Student: The target is the DUF7684 domain-containing protein from Paludibacterium paludis, with this sequence: MYRSNISVFSPTEPCSTAGLKKPFAVLLDTRDPLWADSTFLNQKVAELLDMGCRYYVCFGPQSEFVHDQIDDVILNRACEESVLTTFHDDEAITDVVNFFRVVAMSGMVGGLLLADDQKSWLGKL

The starting design is a 65-residue minibinder: MRLVLSSEVLKRILENGALIVSYSDGSEEEVEISEGMTVEELIELLMKIASEARREGKRASIEPA

Co-folded model of the target and the binder:
């Protein structure tokens, strides 16, 4: 029986309260314009790396840009663990959720969704 | 890494026994997939590929061979 759940937080909430054990994967709803703010992006990615996030799945039309910025943060922090980032700029929410559960969360203790527009994800996780 | 992974693409990678890695510098490599590789093992391989490309300052794209 599978018991893996996806925790849902806003991008501005401290992720440490999620109680996630490492390793985990994160799904980022990059439709939120906050992801274009480099200060926010750097701080959030550093927080997630420190918590043991090993896979960053970026969703939305700006997801390639956000993905590239995340790669720069990972590189600059000289992470000892291998970390994967992907972007999904032409997929329906249901398709990226299926990818997240089947592929990204494979081998992970859990998953995290960061989204401001949480209603668009309700019933699809 | 640019990766459009549907379940179908993932199955094709595992069935073909190889994937193509294309890099932002224009180079390519074919990576063999062990017979019987699990999804978890494939993800670990992709993590290594992505991390190595990142250290070389380039982006990787993955597609079935």
């Amino acid at each position: 029986m599978y018991r893996s759940n996806i925790s849902v937080f806003s991008p501005t909430e401290p992720c440490s309260t999620a109680g996630l054990k490492k390793p985990f994967a994160v799904l980022l709803d990059t439709r939120d314009p906050l992801w274009a703010d480099s200060t926010f992006l750097n701080q959030k990615v550093a927080e997630l790396l420190d918590m043991g996030c090993r896979y960053y799945v970026c969703f939305g039309p700006q997801s390639e840009f956000v993905h590239d910025q995340i790669d720069d943060v990972i590189l600059n922090r000289a992470c000892e663990e291998s970390v994967l980032t992907t972007f999904h700029d032409d997929e329906a929410i249901t398709d990226v959720v299926n990818f997240f559960r089947v592929v990204a969360m494979s081998g992970m203790v859990g998953g995290l969704l960061l989204a401001d527009d949480q209603k668009s994800w309700l019933g699809k996780l | 890494m640019r990766l459009v992974l549907s379940s179908e693409v993932l199955k094709r990678i595992l069935e073909n026994g190889a994937l193509i890695v294309s890099y932002s510098d224009g180079s390519e490599e074919e990576v063999e997939i062990s017979e019987g590789m699990t999804v978890e093992e494939l993800i670990e391989l992709l993590m290594k590929i992505a991390s190595e490309a990142r250290r070389e300052g380039k982006r990787a794209s993955i597609e079935p061979a």

How does it sit?

Tutor: All the structures and binding effects here come from computation, not measurement. The binder's opening loop, M1 to L5, runs along target strand residues L84 to F87 and reaches F99. On the binder's second helix, I43, L46 and M47 cover target Y55, L84 and V103, while S51 meets target S82 and V83. Binder R54 and R59 form salt bridges with target D71 and D68, respectively.

Student: What about M1Q with R2S? M1 touches target H67, L84 and T85, while R2 pairs with target E64 and rests on F87.

Tutor: This candidate is predicted to bind worse, so the starting design stays. The model cannot place it reliably, which leaves the cause open.

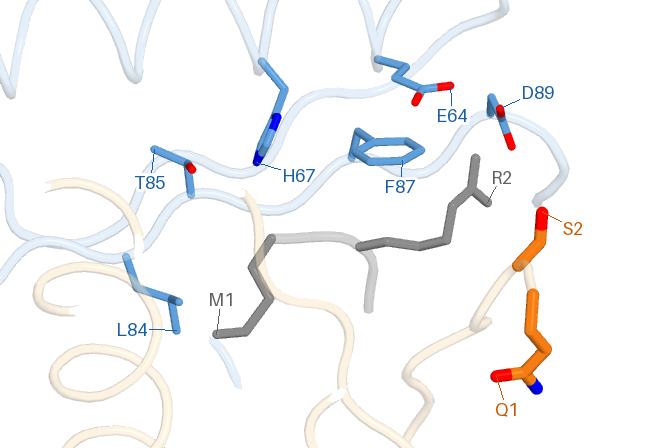
M1Q and R2S laid onto the earlier pose, with old side chains gray, new ones orange, and target residues such as E64, L84 and F87 blue. Each close-up shows one of several predicted models, with close polar atoms joined by dashes; the text follows the consensus of the predictions, so the two can differ.

Student: And S7L, A50Q and S51T together? S7 grazes target N98, A50 grazes target V83 and L84, and S51 contacts target S82 and the V83 backbone.

Tutor: The predicted effect is positive, making this the current lead. L7 lies against target F99 and V103, Q50 rests on target L84 and hydrogen-bonds to T85, and T51 keeps serine's contacts. Added hydrophobic burial and hydrogen bonding may both help, though their shares cannot be separated.

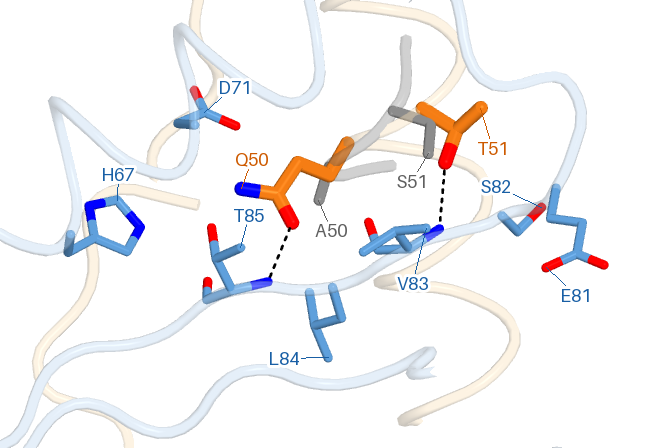
A50Q and S51T beside target S82, V83, L84 and T85.

Student: I43 sits against target Y55, L84 and V103. What does I43L do?

Tutor: It is predicted to be neutral, and I43 stays. Leucine keeps only the target V103 contact, but its similar size and greasiness may be enough.

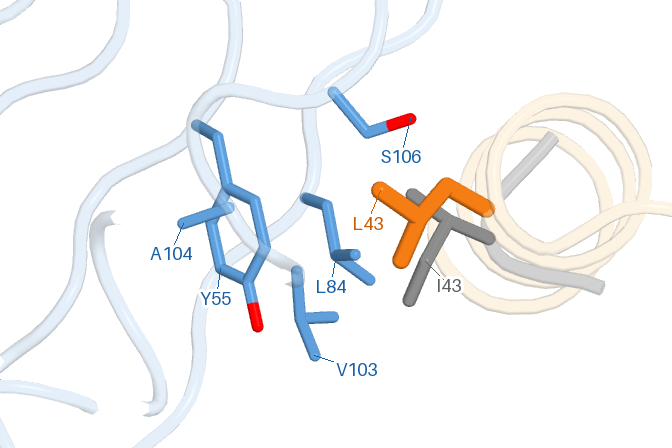
I43L near target Y55, L84 and V103.

Student: M47 leans on the target's R54 and L84. How does M47A fare?

Tutor: It is computed to be favorable and joins the current lead. A47 nestles against target S82 and L84, and binder L3 picks up target F99. A small side chain may let the helix settle more comfortably against the strand.

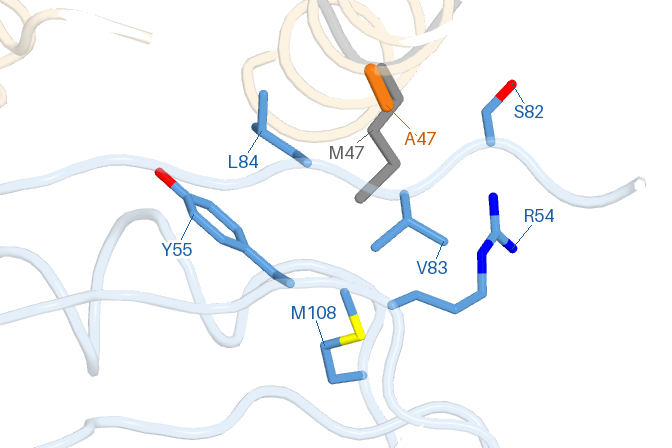
M47A with target R54, S82 and L84.

Student: E44 has no lasting target contact in the current lead. What if E44R reverses its charge?

Tutor: Predicted binding is about the same, so the change is left out. Arginine finds no steady partner either, which probably explains the indifference.

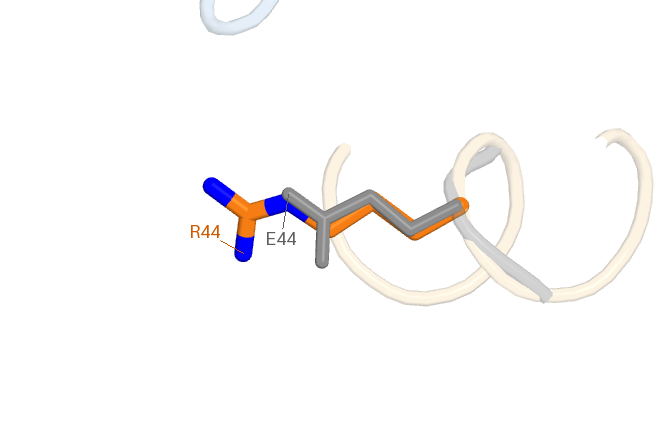
E44R, with no target residue close enough to draw.

Student: Consider A47M with R59P. A47 touches target S82 and L84, and R59 forms salt bridges with target D68, D71 and D72.

Tutor: By the model, that candidate is far less likely to bind. M47 touches the target's R54 again, but P59 has no stable contact with the acidic patch. Losing those salt bridges probably compounds the cost of undoing M47A.

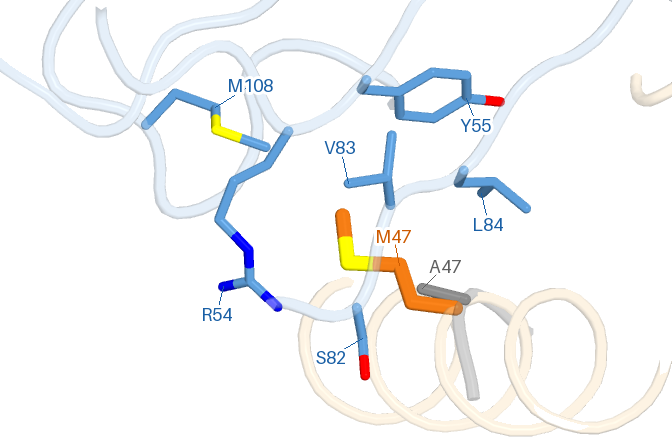
A47M beside target R54, S82 and L84.

Student: What about I43Y, at the isoleucine touching target Y55, L84 and V103?

Tutor: It is predicted to be strongly deleterious. Tyrosine keeps target Y55 and L84 but loses V103. Since leucine is tolerated, the site seems to suit a medium aliphatic side chain better than a bulky ring with a hydroxyl.

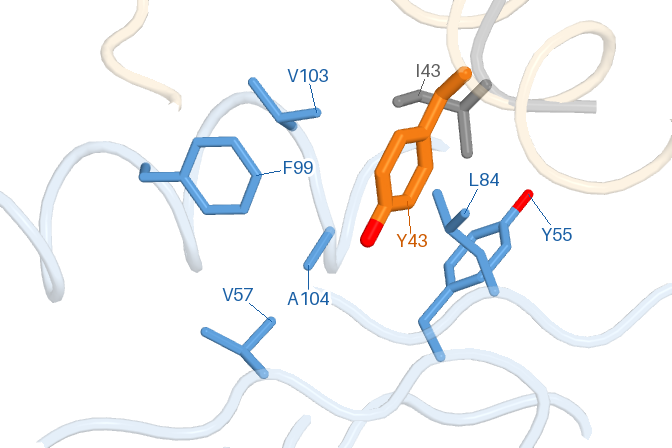
I43Y among target Y55, L84, F99 and V103.

Student: And R59H alone, replacing the arginine that pairs with target D68, D71 and D72?

Tutor: The predicted effect is negative, so R59 stays. Histidine touches and hydrogen-bonds to target D71, but the salt bridges vanish. Shorter and mostly uncharged, it is probably a poorer match for clustered carboxylates.

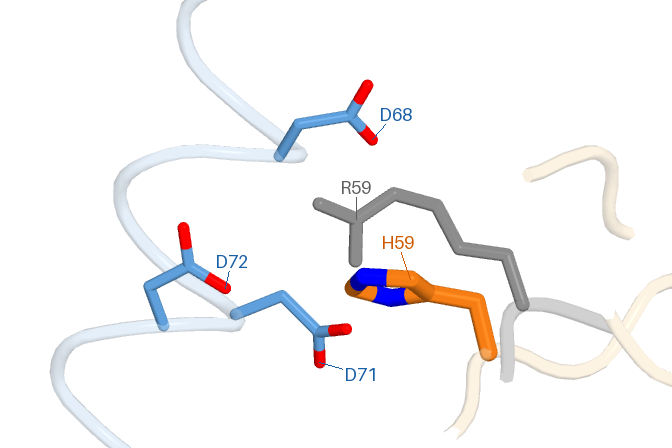
R59H facing target D68, D71 and D72.

Student: How about R2S with V4Y? R2 now touches target F87 and pairs with D89, while V4 has no steady partner.

Tutor: This candidate is predicted to bind better and becomes the current lead. S2 hydrogen-bonds to target E64 and D68, while Y4 lies on target F87 and hydrogen-bonds to E91. Backbone pairing shifts too: binder M1 releases target T85, and binder L3 pairs with target F87. The loop seems to find a better seat. R2S also appears in the unfavorable pair with M1Q, so serine alone cannot take the credit.

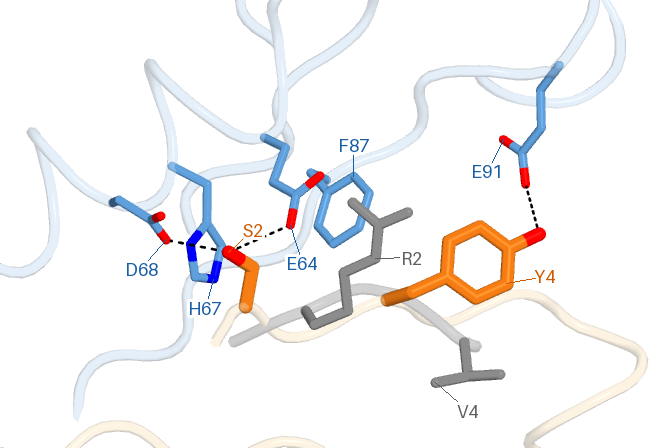
R2S and V4Y near target E64, D68, F87 and E91, with the old binder laid onto the new pose.

Student: What do L3D and L5K do? L3 contacts target H67, T86 and F87, and L5 covers target T86 and F99.

Tutor: Together they are computed to be unfavorable. K5 gains a salt bridge to target D95, but D3 holds nothing steadily, and binder S2 loses target E64 and H67. The new polar contacts apparently cannot replace the leucines' packing and the backbone pairing.

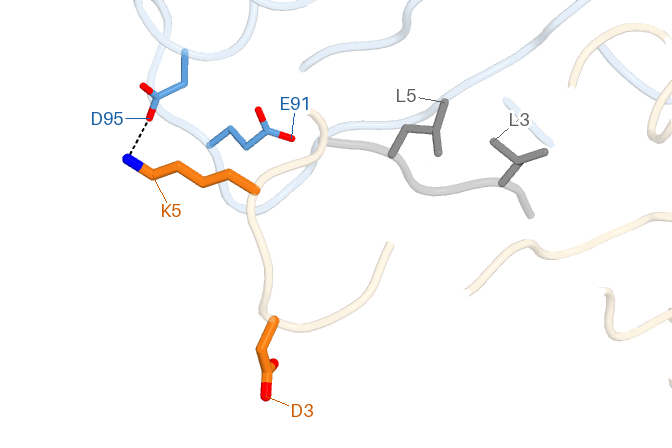
L3D and L5K with target E91 and D95, the old binder laid onto the new pose.

Student: Take L10M with Q50S. L10 touches target V103, and Q50 lies along target L84 and T85, hydrogen-bonding to H67 and the T85 backbone.

Tutor: Predicted binding is much worse. M10 still reaches target V103, whereas S50 only brushes target V83 and L84. Serine is probably too short for glutamine's hydrogen bonds, although a cost from methionine cannot be excluded.

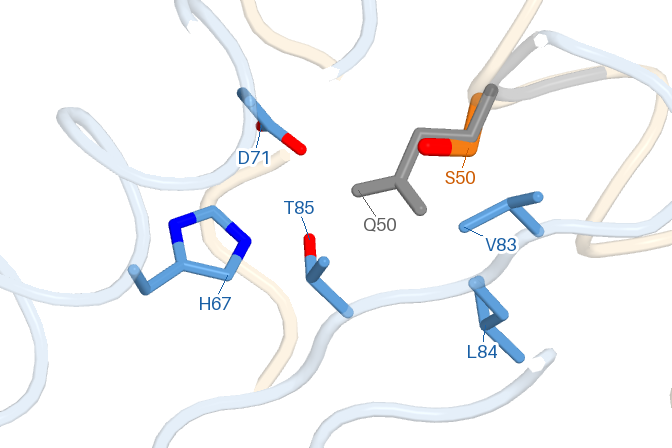
Q50S near target H67, L84 and T85.

Student: Binder R54 pairs with target D71, lies across I74 and L75, and hydrogen-bonds to T85 and the V83 backbone. What happens with R54A?

Tutor: The predicted effect is strongly negative, and no dependable pose emerges. Arginine seems to tie the target's helix and strand to the binder through charge, hydrogen bonds and a long aliphatic stem, which a methyl group cannot imitate.

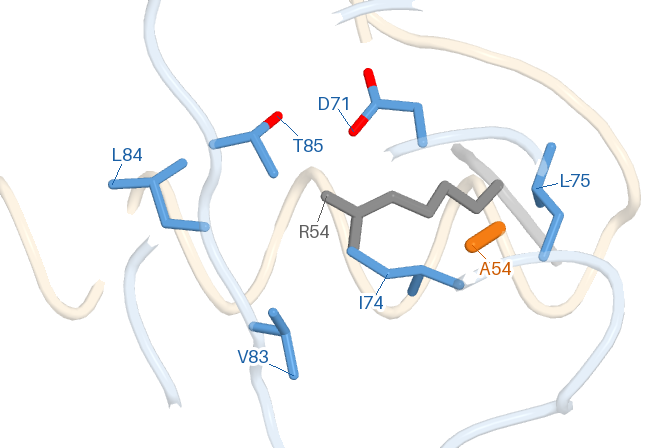
Binder R54A with target D71, I74, L75, V83 and T85.

Student: L46 rests on target L84. Does L46I matter?

Tutor: It is predicted to be beneficial and enters the current lead. Yet I46 only skims target L84, and binder I43, A47 and R54 lose target Y55, S82 and L75, respectively. The contacts do not explain this gain.

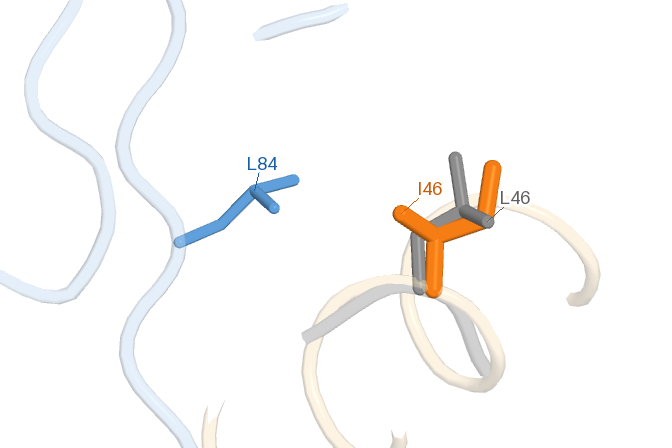
L46I beside target L84.

Student: What about S2I, I46L and A47D? S2 contacts target E64, H67, D68 and F87, while I46 skims target L84 and A47 sits against it.

Tutor: The model makes this candidate much less likely to bind and gives no trustworthy placement. I2 cannot make serine's side-chain hydrogen bonds, D47 would put a charge beside a target leucine, and I46L undoes a favorable change. Any of these could contribute.

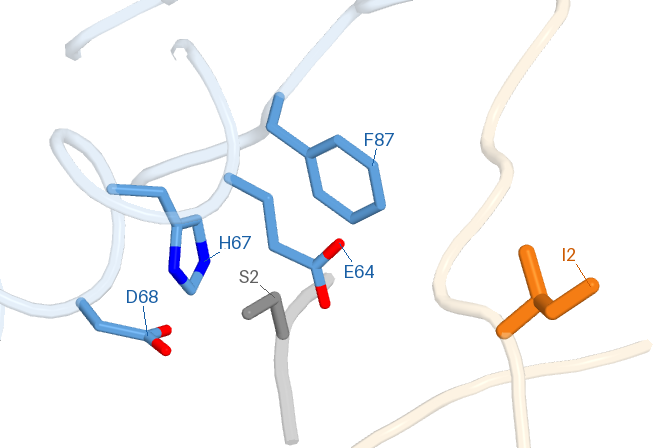
S2I laid onto the earlier pose near target E64, H67, D68 and F87.

Student: And L19M, E44R and K48E? L19 and E44 lack steady target contacts, and K48 just grazes target S82.

Tutor: The combination is computed to be neutral and is not kept. M19 and R44 remain unengaged, and E48 grazes the same serine, so these positions probably contribute little to the interface.

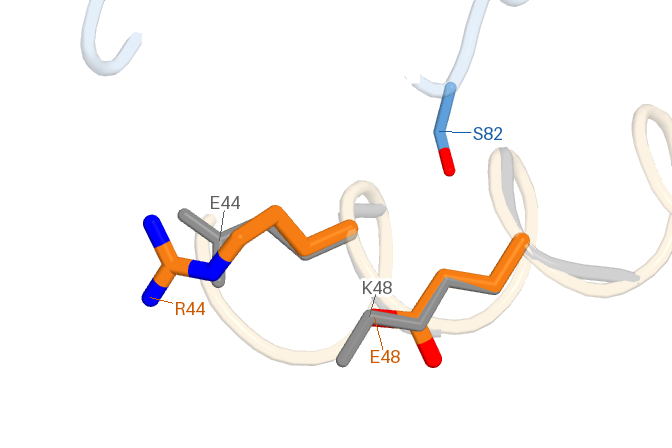
K48E and E44R with target S82.

Student: What of S2G with L3Y? S2 hydrogen-bonds to target E64 and D68, while L3 touches target T86 and uses its backbone to hold H67 and F87.

Tutor: They are computed to be highly unfavorable, with no reliable pose to inspect. Glycine removes the hydroxyl and may loosen the loop, while tyrosine may crowd the target strand, but neither explanation is isolated.

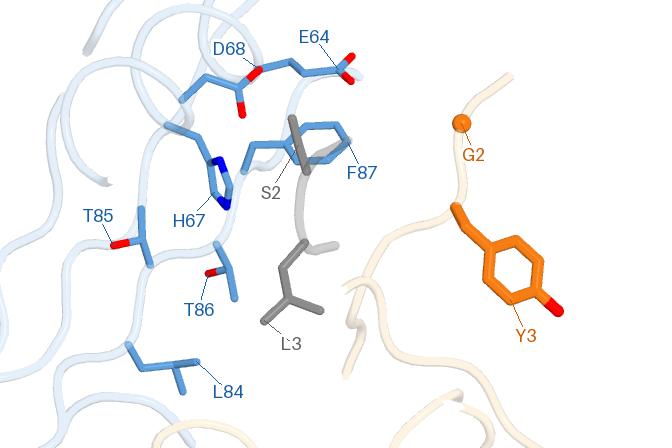
S2G and L3Y laid onto the earlier pose near target E64, D68, T86 and F87.

Student: Neither E44 nor I62 keeps a contact with the target. How do E44R and I62V fare?

Tutor: They leave predicted binding essentially unchanged, and the current lead stands. Neither new side chain engages the target, which is probably why.

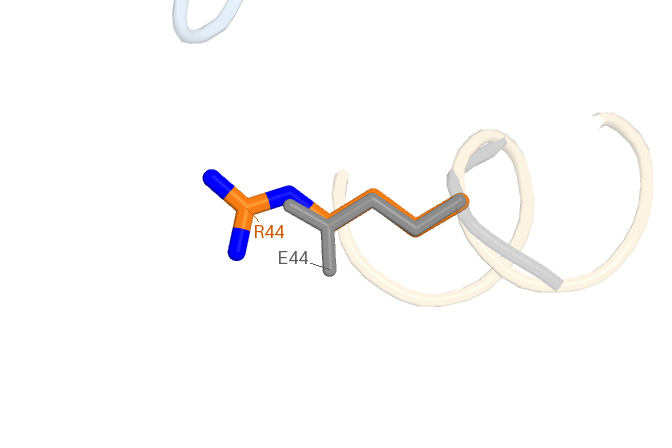
E44R, with no target residue within drawing range.

Student: Which design comes out best overall?

Tutor: The one carrying R2S, V4Y, S7L, L46I, M47A, A50Q and S51T. Its modelled interface is confident, and it is predicted to bind far better than the start. Its sequence is: MSLYLSLEVLKRILENGALIVSYSDGSEEEVEISEGMTVEELIELIAKIQTEARREGKRASIEPA

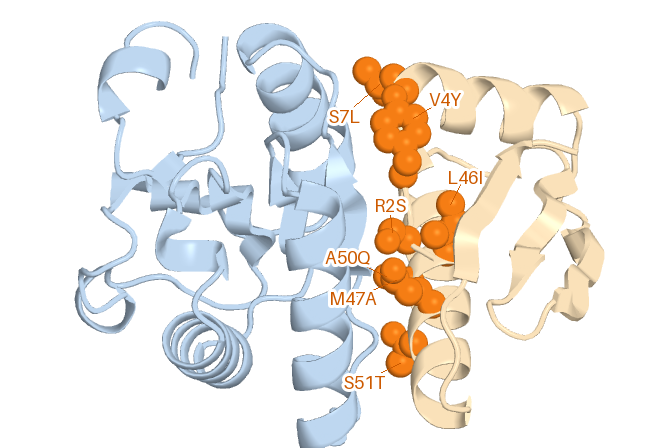
The whole final complex, with the target pale blue, the binder pale orange, and side chains that differ from the start as orange spheres.

Student: So what does this target want from a binder?

Tutor: The predictions favor arginines at binder positions 54 and 59, facing the target's acidic D68, D71 and D72. Around target L84 and V103, they favor modest aliphatic side chains: isoleucine or leucine at binder 43, isoleucine at 46 and alanine at 47.

Other preferences come from combined changes and are less certain individually. Binder Q50 and T51 offer hydrogen bonds to the target strand, and leucines at binder 5, 7 and 10 cover the patch around target F99 and V103. In the opening loop, the favored arrangement has S2 hydrogen-bonding to target E64 and D68, with L3 pairing its backbone to target F87 and Y4 resting on that residue.

The predictions argue against tyrosine at binder 43 and against giving up the arginine at 54 or 59. More tentatively, they disfavor shortening Q50, putting charges at 3, 5 or 47, glycine or isoleucine at 2, and tyrosine at 3. The changes tried at binder 19, 44, 48 and 62 make little predicted difference.